The target is Prophage PssSM-03: MSTVFDMDLFLTGVLTGSHTTRQRHLRQAKAIQTAIAERWQRDNPWTWQRKHLSWFLNHHLNQHTQSTRYYYLLTMQLLTRRLGKSWQFNL

The starting nanobody, numbered sequentially rather than by an antibody scheme, is: QVQLVETGGGLVQPGGSLRLSCTASGFTFSDAYMYWVRQAPGKGLEWLSEIDDDSSDISYADSVKGRFTISRDNAKNTLYLQMNSLQPDDTAVYFCAKEALPSPSNLDARLYWGQGTQVTVSS

Structure prediction before any mutation:
């Protein structure tokens, strides 16, 4: 059986701003979720550590433009805020 | 100052096609994610499509997937929307949009968008 942790519900309390901006954060959060689940078998953000998000930014997005990496960094900050963490990431 | 100008709207019969253009100025177009949204009479804004800075990642709303194609020409600072198989419920004002440059202190960036271009699909 396959159950994917509900990222929409998880981010409901922290997503603000325009509908368009919220859609981007959700799409990118789901991309992060998929990548971490494929690499570490952890689709539940409550089980993530800083290293999982840092790996995503520095390894998974390695060949993406700096602008795309910056957009993802903002989504990672939203995820970190939702997790109640104070993690910082560098581009 | 950011300026987005949509063109290419008009009256078309059901099943027809239109190509919308959006000319951008006042920011580095090649660094920005770009969007198409629309507003039908008496309705709220509907997100249609997103394209990243170099066209490597493109998304569509289910309502337009397979019929609409977003593209960009970074050399011309122009965003496009090719709309095929148009139906009467595609009638709306169409806008291109960009997020204001977001930052760690402003994750909820507001949008800049143009005046829009009217698309009317009617027999």
């Amino acid at each position: 059986m396959s159950t994917v942790f509900d990222m929409d519900l998880f981010l409901t309390g922290v997503l603000t701003g325009s509908h368009t901006t919220r859609q981007r954060h959700l799409r990118q959060a789901k991309a992060i979720q998929t990548a971490i689940a494929e690499r570490w078998q952890r689709d539940n953000p409550w089980t993530w550590q800083r290293k999982h998000l840092s790996w995503f930014l520095n390894h998974h997005l390695n060949q993406h433009t700096q602008s795309t990496r910056y957009y993802y960094l903002l989504t990672m900050q939203l995820l970190t805020r939702r997790l109640g963490k104070s993690w910082q990431f560098n581009l | 100052q950011v300026q987005l100008v949509e063109t290419g709207g008009g009256l078309v019969q059901p099943g027809g096609s239109l190509r919308l253009s959006c000319t951008a100025s006042g920011f580095t177009f090649s660094d920005a994610y770009m969007y198409w949204v629309r507003q039908a009479p008496g309705k709220g804004l509907e997100w249609l499509s997103e394209i990243d800075d170099d066209s490597s990642d493109i998304s569509y709303a289910d309502s337009v997937k397979g019929r609409f194609t977003i593209s960009r020409d970074n050399a011309k600072n122009t965003l496009y929307l090719q709309m095929n198989s148009l139906q009467p419920d595609d009638t709306a004002v169409y806008f291109c949009a960009k997020e204001a440059l977001p930052s760690p202190s402003n994750l909820d960036a507001r949008l800049y968008w143009g005046q829009g271009t009217q698309v009317t699909v009617s027999s």

All structures and changes in binding described here are computed, not measured.

The first design changes the binder's leucine 111 to tyrosine. This CDR3 leucine rests against the target's Ser18 and Thr20. The prediction is that the change greatly weakens binding. No reliable binding arrangement emerges, suggesting that this spot suits a compact, nonpolar side chain. The starting design remains the incumbent, the best so far, to which changes are made until one improves on it.

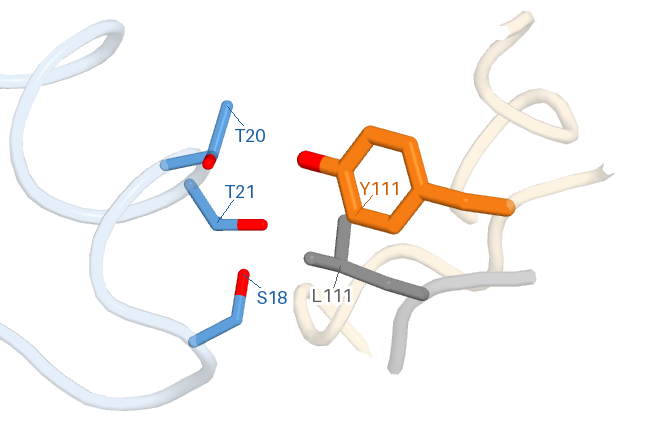
Leucine 111 (gray) to tyrosine (orange), with target Ser18, Thr20 and Thr21 (blue). These views use one predicted model apiece and draw its polar contacts as dashes; the description keeps to bonds found in a majority of the models.

Next, CDR3 takes glutamate 99 to tyrosine and leucine 107 to threonine. Glu99 forms a salt bridge with target Arg24 and a hydrogen bond with Thr21, while Leu107 lies against target Leu74 and Leu78, its backbone bonding to His25. The pair is predicted to weaken binding sharply. The complex becomes uncertain, plausibly because a charge pair is lost, though neither change is tested alone.

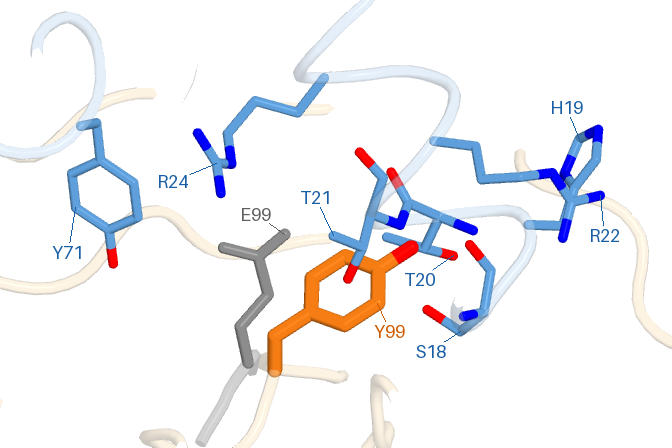
Glutamate 99 to tyrosine, overlaid on the earlier pose, near target Thr21, Arg24 and Tyr71.

In CDR2, aspartate 53 to leucine replaces a residue that hydrogen-bonds to target Thr65 and Thr68. With this change, the modelled association seems to deteriorate severely. The binder finds no convincing position, perhaps because leucine's side chain cannot accept hydrogen bonds from threonine hydroxyls.

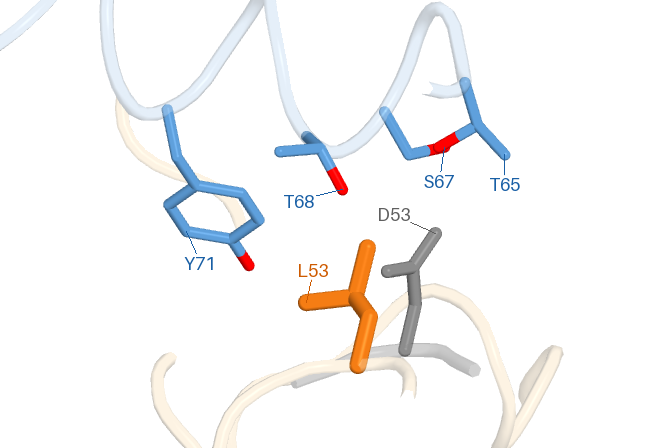
Aspartate 53 to leucine, beside target Thr65, Ser67 and Thr68.

Serine 105 to arginine alters a CDR3 position with no lasting target contact. Placed in the incumbent, it seems favorable to predicted binding. Arg105 has no consistent partner either, although binder Ser59 now leans on target Arg27. The contacts do not explain the gain. This design becomes the incumbent.

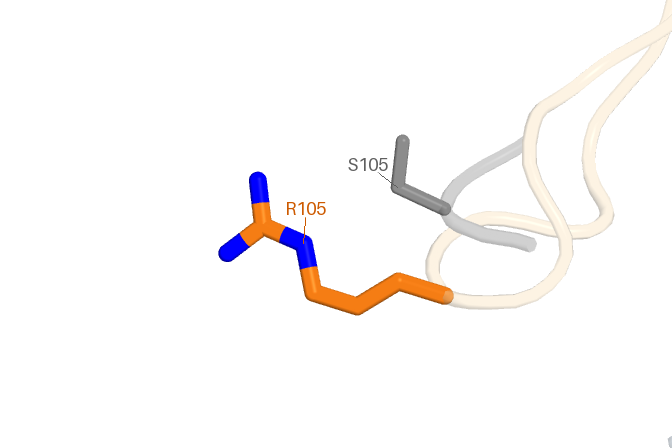
Serine 105 to arginine, with no target residue near enough to draw.

Tyrosine 33 to threonine comes with tyrosine 35 to leucine, both in CDR1. Tyr33 lies against target Arg24 and Tyr71, hydrogen-bonds to Gln28 and has a backbone bond with Tyr71; binder Tyr35 touches target Thr20. With these changes, predicted affinity falls steeply. No dependable complex results. Smaller side chains probably cannot fill the space the rings occupied, but their effects cannot be separated here.

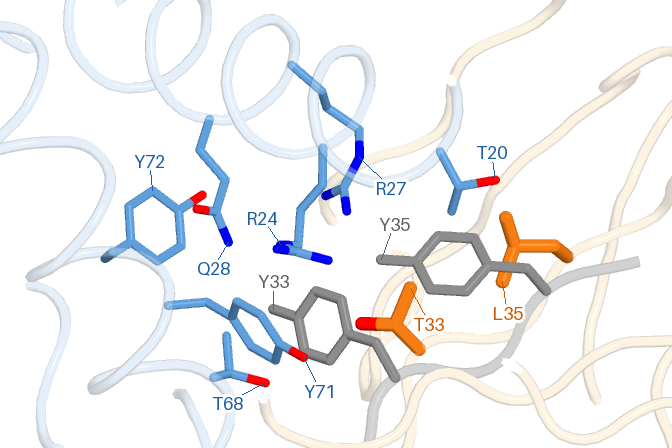
Tyrosine 33 to threonine and tyrosine 35 to leucine, near target Thr20, Arg24, Gln28 and Tyr71.

Another design pairs tyrosine 33 to glutamine with serine 59 to asparagine. Tyr33 engages target Arg24, Gln28 and Tyr71, and Ser59, in CDR2, touches target Arg27. The computed verdict on binding is strongly unfavorable. New contacts cannot be assigned with confidence. Glutamine can hydrogen-bond but lacks a broad aromatic face, a possible cause, though Asn59 may contribute.

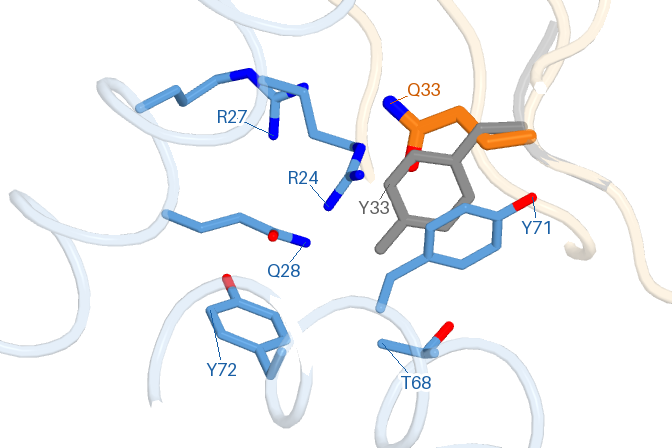
Tyrosine 33 to glutamine, among target Arg24, Gln28 and Tyr71.

Leucine 111 to glutamine returns to the CDR3 contact with target Ser18 and Thr20. This change in the binder is predicted to weaken binding greatly. The binder's placement is unresolved. Since glutamine is near leucine in size, the site appears to need nonpolar character as well as fit.

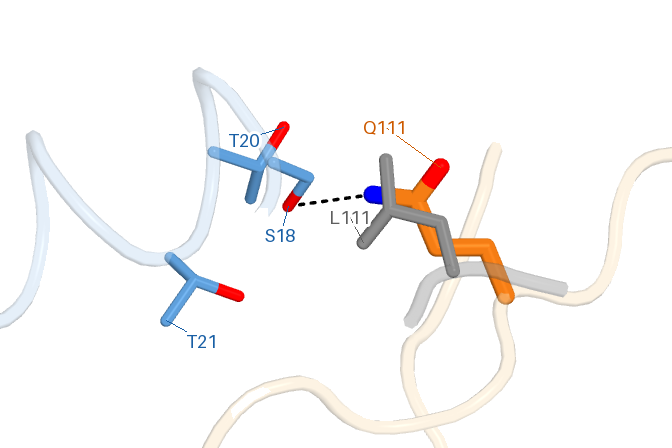
Leucine 111 to glutamine, beside target Ser18, Thr20 and Thr21.

Proline 102 to aspartate and leucine 107 to arginine arrive together in CDR3. Pro102 touches target Leu74 and has a backbone hydrogen bond with Tyr70; in the incumbent, Leu107 covers target Leu74, Gln77 and Leu78. The pair leaves predicted binding about unchanged and is not kept. Asp102 makes no stable contact, Arg107 approaches the likewise positive target Arg81, and binder Pro104 loses target Leu74 and Gln77. These apparent costs do not account for the neutral result, which hints that this part of the interface is forgiving.

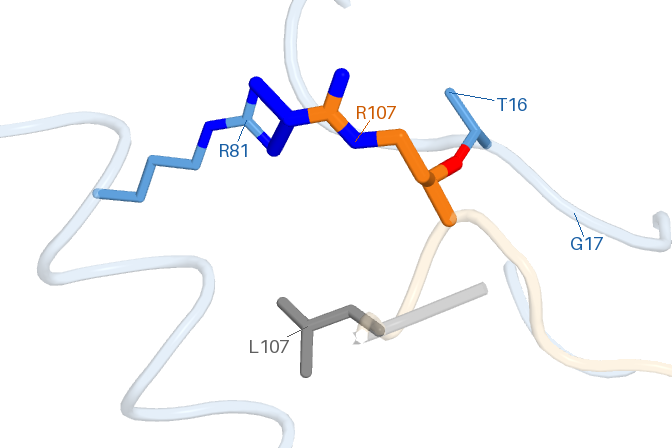
Leucine 107 to arginine, with the old binder overlaid on the new pose, near target Thr16, Gly17 and Arg81.

Tyrosine 33 to tryptophan is combined with proline 104 to histidine. Tyr33 meets target Arg24, Gln28 and Tyr71, while Pro104, in CDR3, sits against target Tyr70, Leu74 and Gln77. With both changes, the modelled association seems to deteriorate badly. There is no trustworthy pose to inspect. Either larger ring might crowd the target's helices, and tryptophan also lacks tyrosine's hydroxyl.

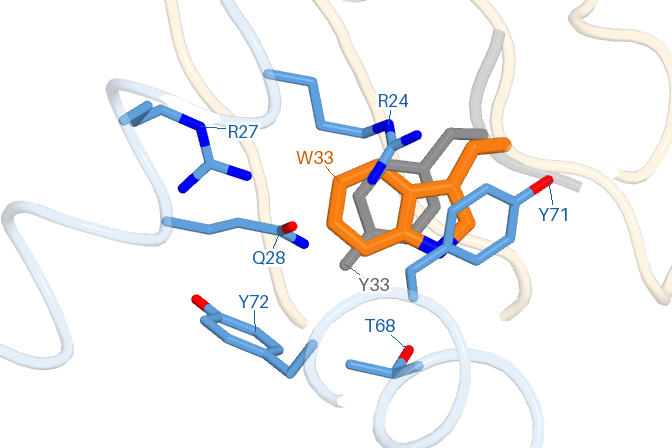
Tyrosine 33 to tryptophan, among target Arg24, Gln28 and Tyr71.

Aspartate 52 to asparagine alters a CDR2 residue that only grazes target Thr68. In the incumbent, it appears favorable to computed binding. Asn52 hydrogen-bonds to Thr68, probably helped by an amide that can donate as well as accept. Elsewhere, binder Asp31 now bonds to target Ser67 through the backbone, and binder Ser59 stops packing against target Arg27. Asn52 joins Arg105 in the incumbent.

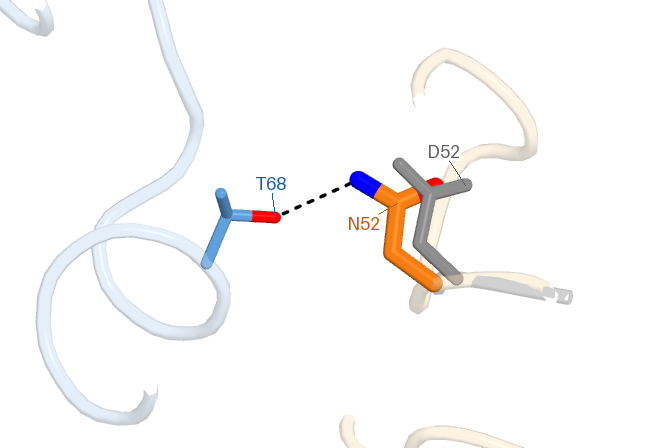
Aspartate 52 to asparagine, beside target Thr68.

CDR3 next takes leucine 107 to phenylalanine and alanine 109 to proline. Leu107 contacts target Leu74 and Leu78 and has a backbone hydrogen bond with His25; Ala109 has one with target Thr21. Given these changes, affinity is expected to decrease. Phe107 rests on target Gln77 and Leu78, and Pro109 on Thr21, but both backbone bonds disappear. Proline has no backbone hydrogen to donate, and the lost bonds may outweigh new contacts from binder Trp47 to target His19 and binder Asp108 to target Ser18. Either change could be responsible.

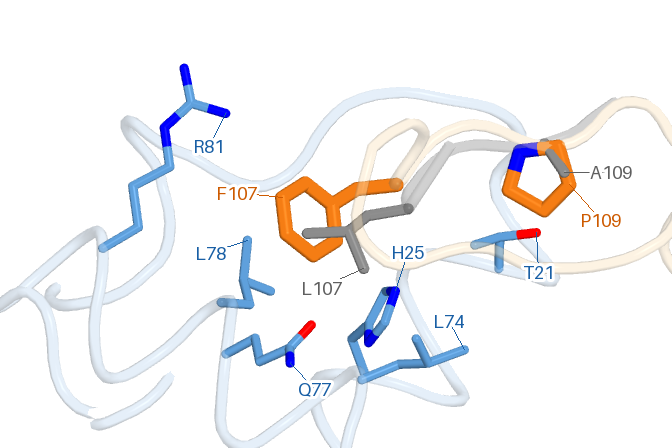
Leucine 107 to phenylalanine and alanine 109 to proline, near target Thr21, His25, Gln77 and Leu78.

Tyrosine 35 to threonine acts alone on the CDR1 ring that meets target Thr20. For predicted binding, the call is strongly unfavorable. No clear complex forms in the model, perhaps because a short side chain cannot reach across to Thr20.

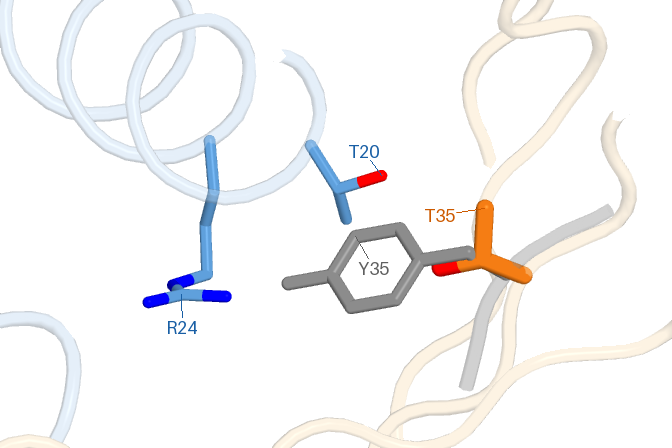
Tyrosine 35 to threonine, with target Thr20 and Arg24.

Tyrosine 33 to arginine replaces the CDR1 partner of target Arg24, Gln28 and Tyr71. By prediction, this change in the binder weakens binding severely. The pose is again uncertain. Repulsion from target Arg24 may contribute, but every design replacing Tyr33 fares poorly, suggesting that its particular ring and hydroxyl matter.

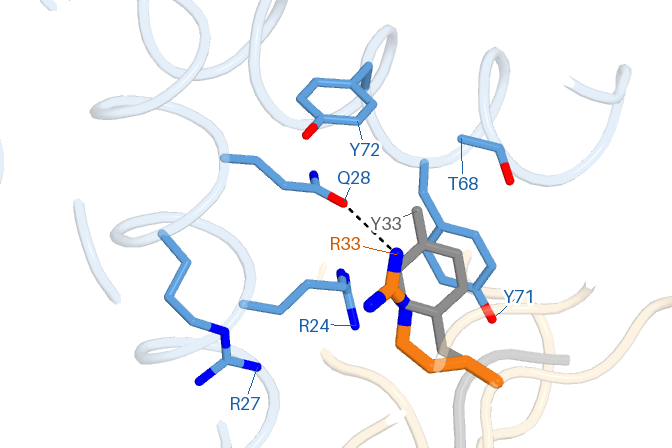
Tyrosine 33 to arginine, among target Arg24, Arg27, Gln28 and Tyr71.

Serine 103 to asparagine concerns a CDR3 residue that just brushes target Tyr70 and Leu74. The change leaves modelled binding essentially as it was, and the incumbent stays. Asn103 touches the same pair just as lightly, so the position probably contributes little. Binder Ser59 loses a hydrogen bond to target Arg27 without evident cost.

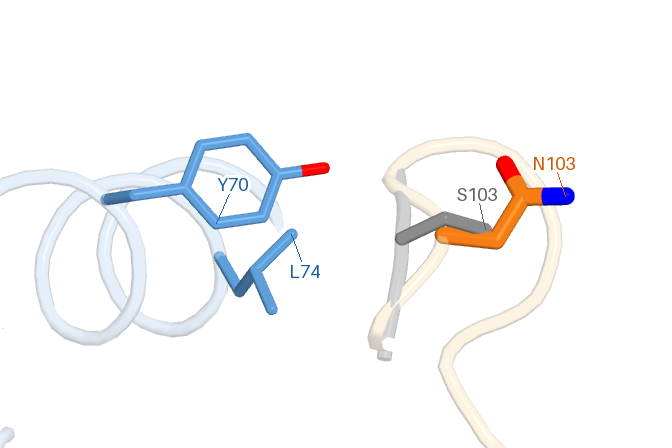
Serine 103 to asparagine, near target Tyr70 and Leu74.

Leucine 111 to arginine again varies the CDR3 residue lying on target Ser18 and Thr20. With it, the predicted association seems to deteriorate sharply. Arg111 only skims Ser18 and leaves Thr20, while binder Asp53 and Glu99 lose packing against target Ser67 and Thr21, respectively. New contacts from binder Leu101 to target Tyr70 and Tyr71, and from binder Asp108 to Ser18, do not compensate. Leucine's nonpolar fit is again the likely missing ingredient.

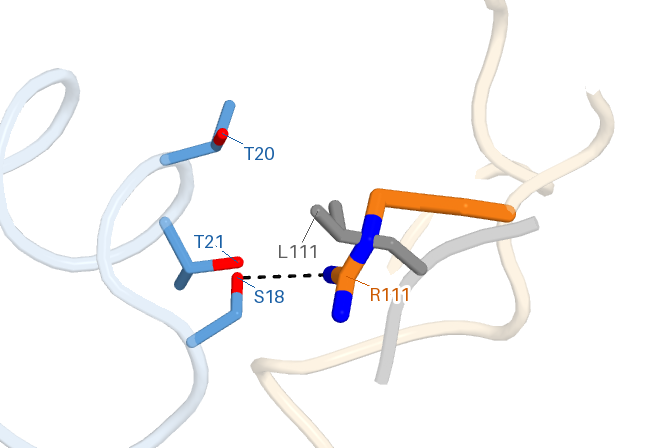
Leucine 111 to arginine, beside target Ser18, Thr20 and Thr21.

Aspartate 57 to glutamine, in CDR2, accompanies leucine 101 to phenylalanine, in CDR3. Asp57 forms a salt bridge with target Arg27 and a hydrogen bond with Tyr72; Leu101 has no persistent contact. Placed in the incumbent, the pair seems favorable to predicted binding, and both are kept. Gln57 gives up the salt bridge but retains the Tyr72 bond and settles against target His64, while Phe101 finds no steady partner. The added packing may help, though an indirect effect of Phe101 is also possible.

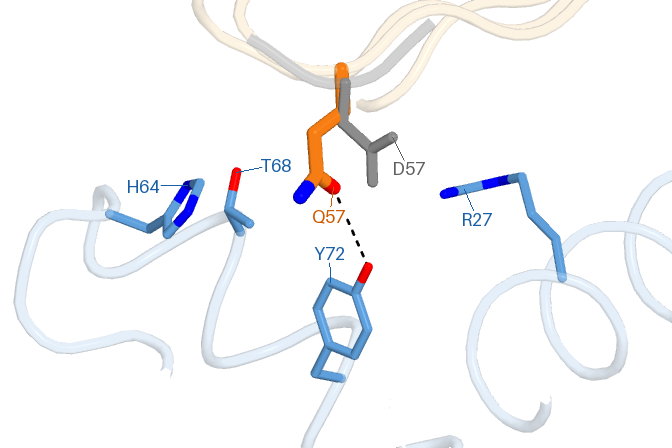
Aspartate 57 to glutamine, with target Arg27, His64 and Tyr72.

The best design carries Asn52, Gln57, Phe101 and Arg105, and is predicted to bind far better than the start, with a confidently modelled interface: QVQLVETGGGLVQPGGSLRLSCTASGFTFSDAYMYWVRQAPGKGLEWLSEINDDSSQISYADSVKGRFTISRDNAKNTLYLQMNSLQPDDTAVYFCAKEAFPSPRNLDARLYWGQGTQVTVSS

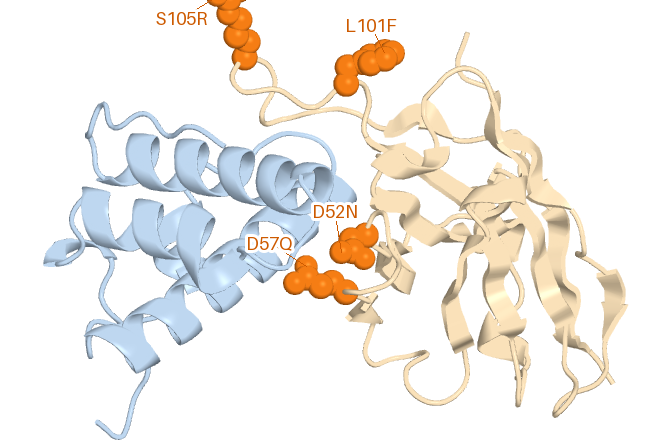
The final complex, with the target pale blue, the binder pale orange and the changed side chains as orange spheres.

The predictions favor a binder that covers the target helix bearing Thr20, Arg24 and Gln28 with tyrosines at 33 and 35 and leucine at 111. Glutamate at 99, opposite target Arg24, probably belongs with them, though its evidence comes from a paired change. Facing target Thr65 and Thr68, the predictions favor small hydrogen-bonding side chains: asparagine at 52 and aspartate at 53. They also favor Gln57 with Phe101 as a pair, and Arg105 for unclear reasons.

Binder position 103 looks tolerant, and 102 and 107 accept at least one joint replacement. The changes to avoid are replacing either CDR1 tyrosine, putting a bulky, polar or charged residue at 111, making 53 hydrophobic and, more tentatively, disturbing the backbone bonds at 107 and 109 together.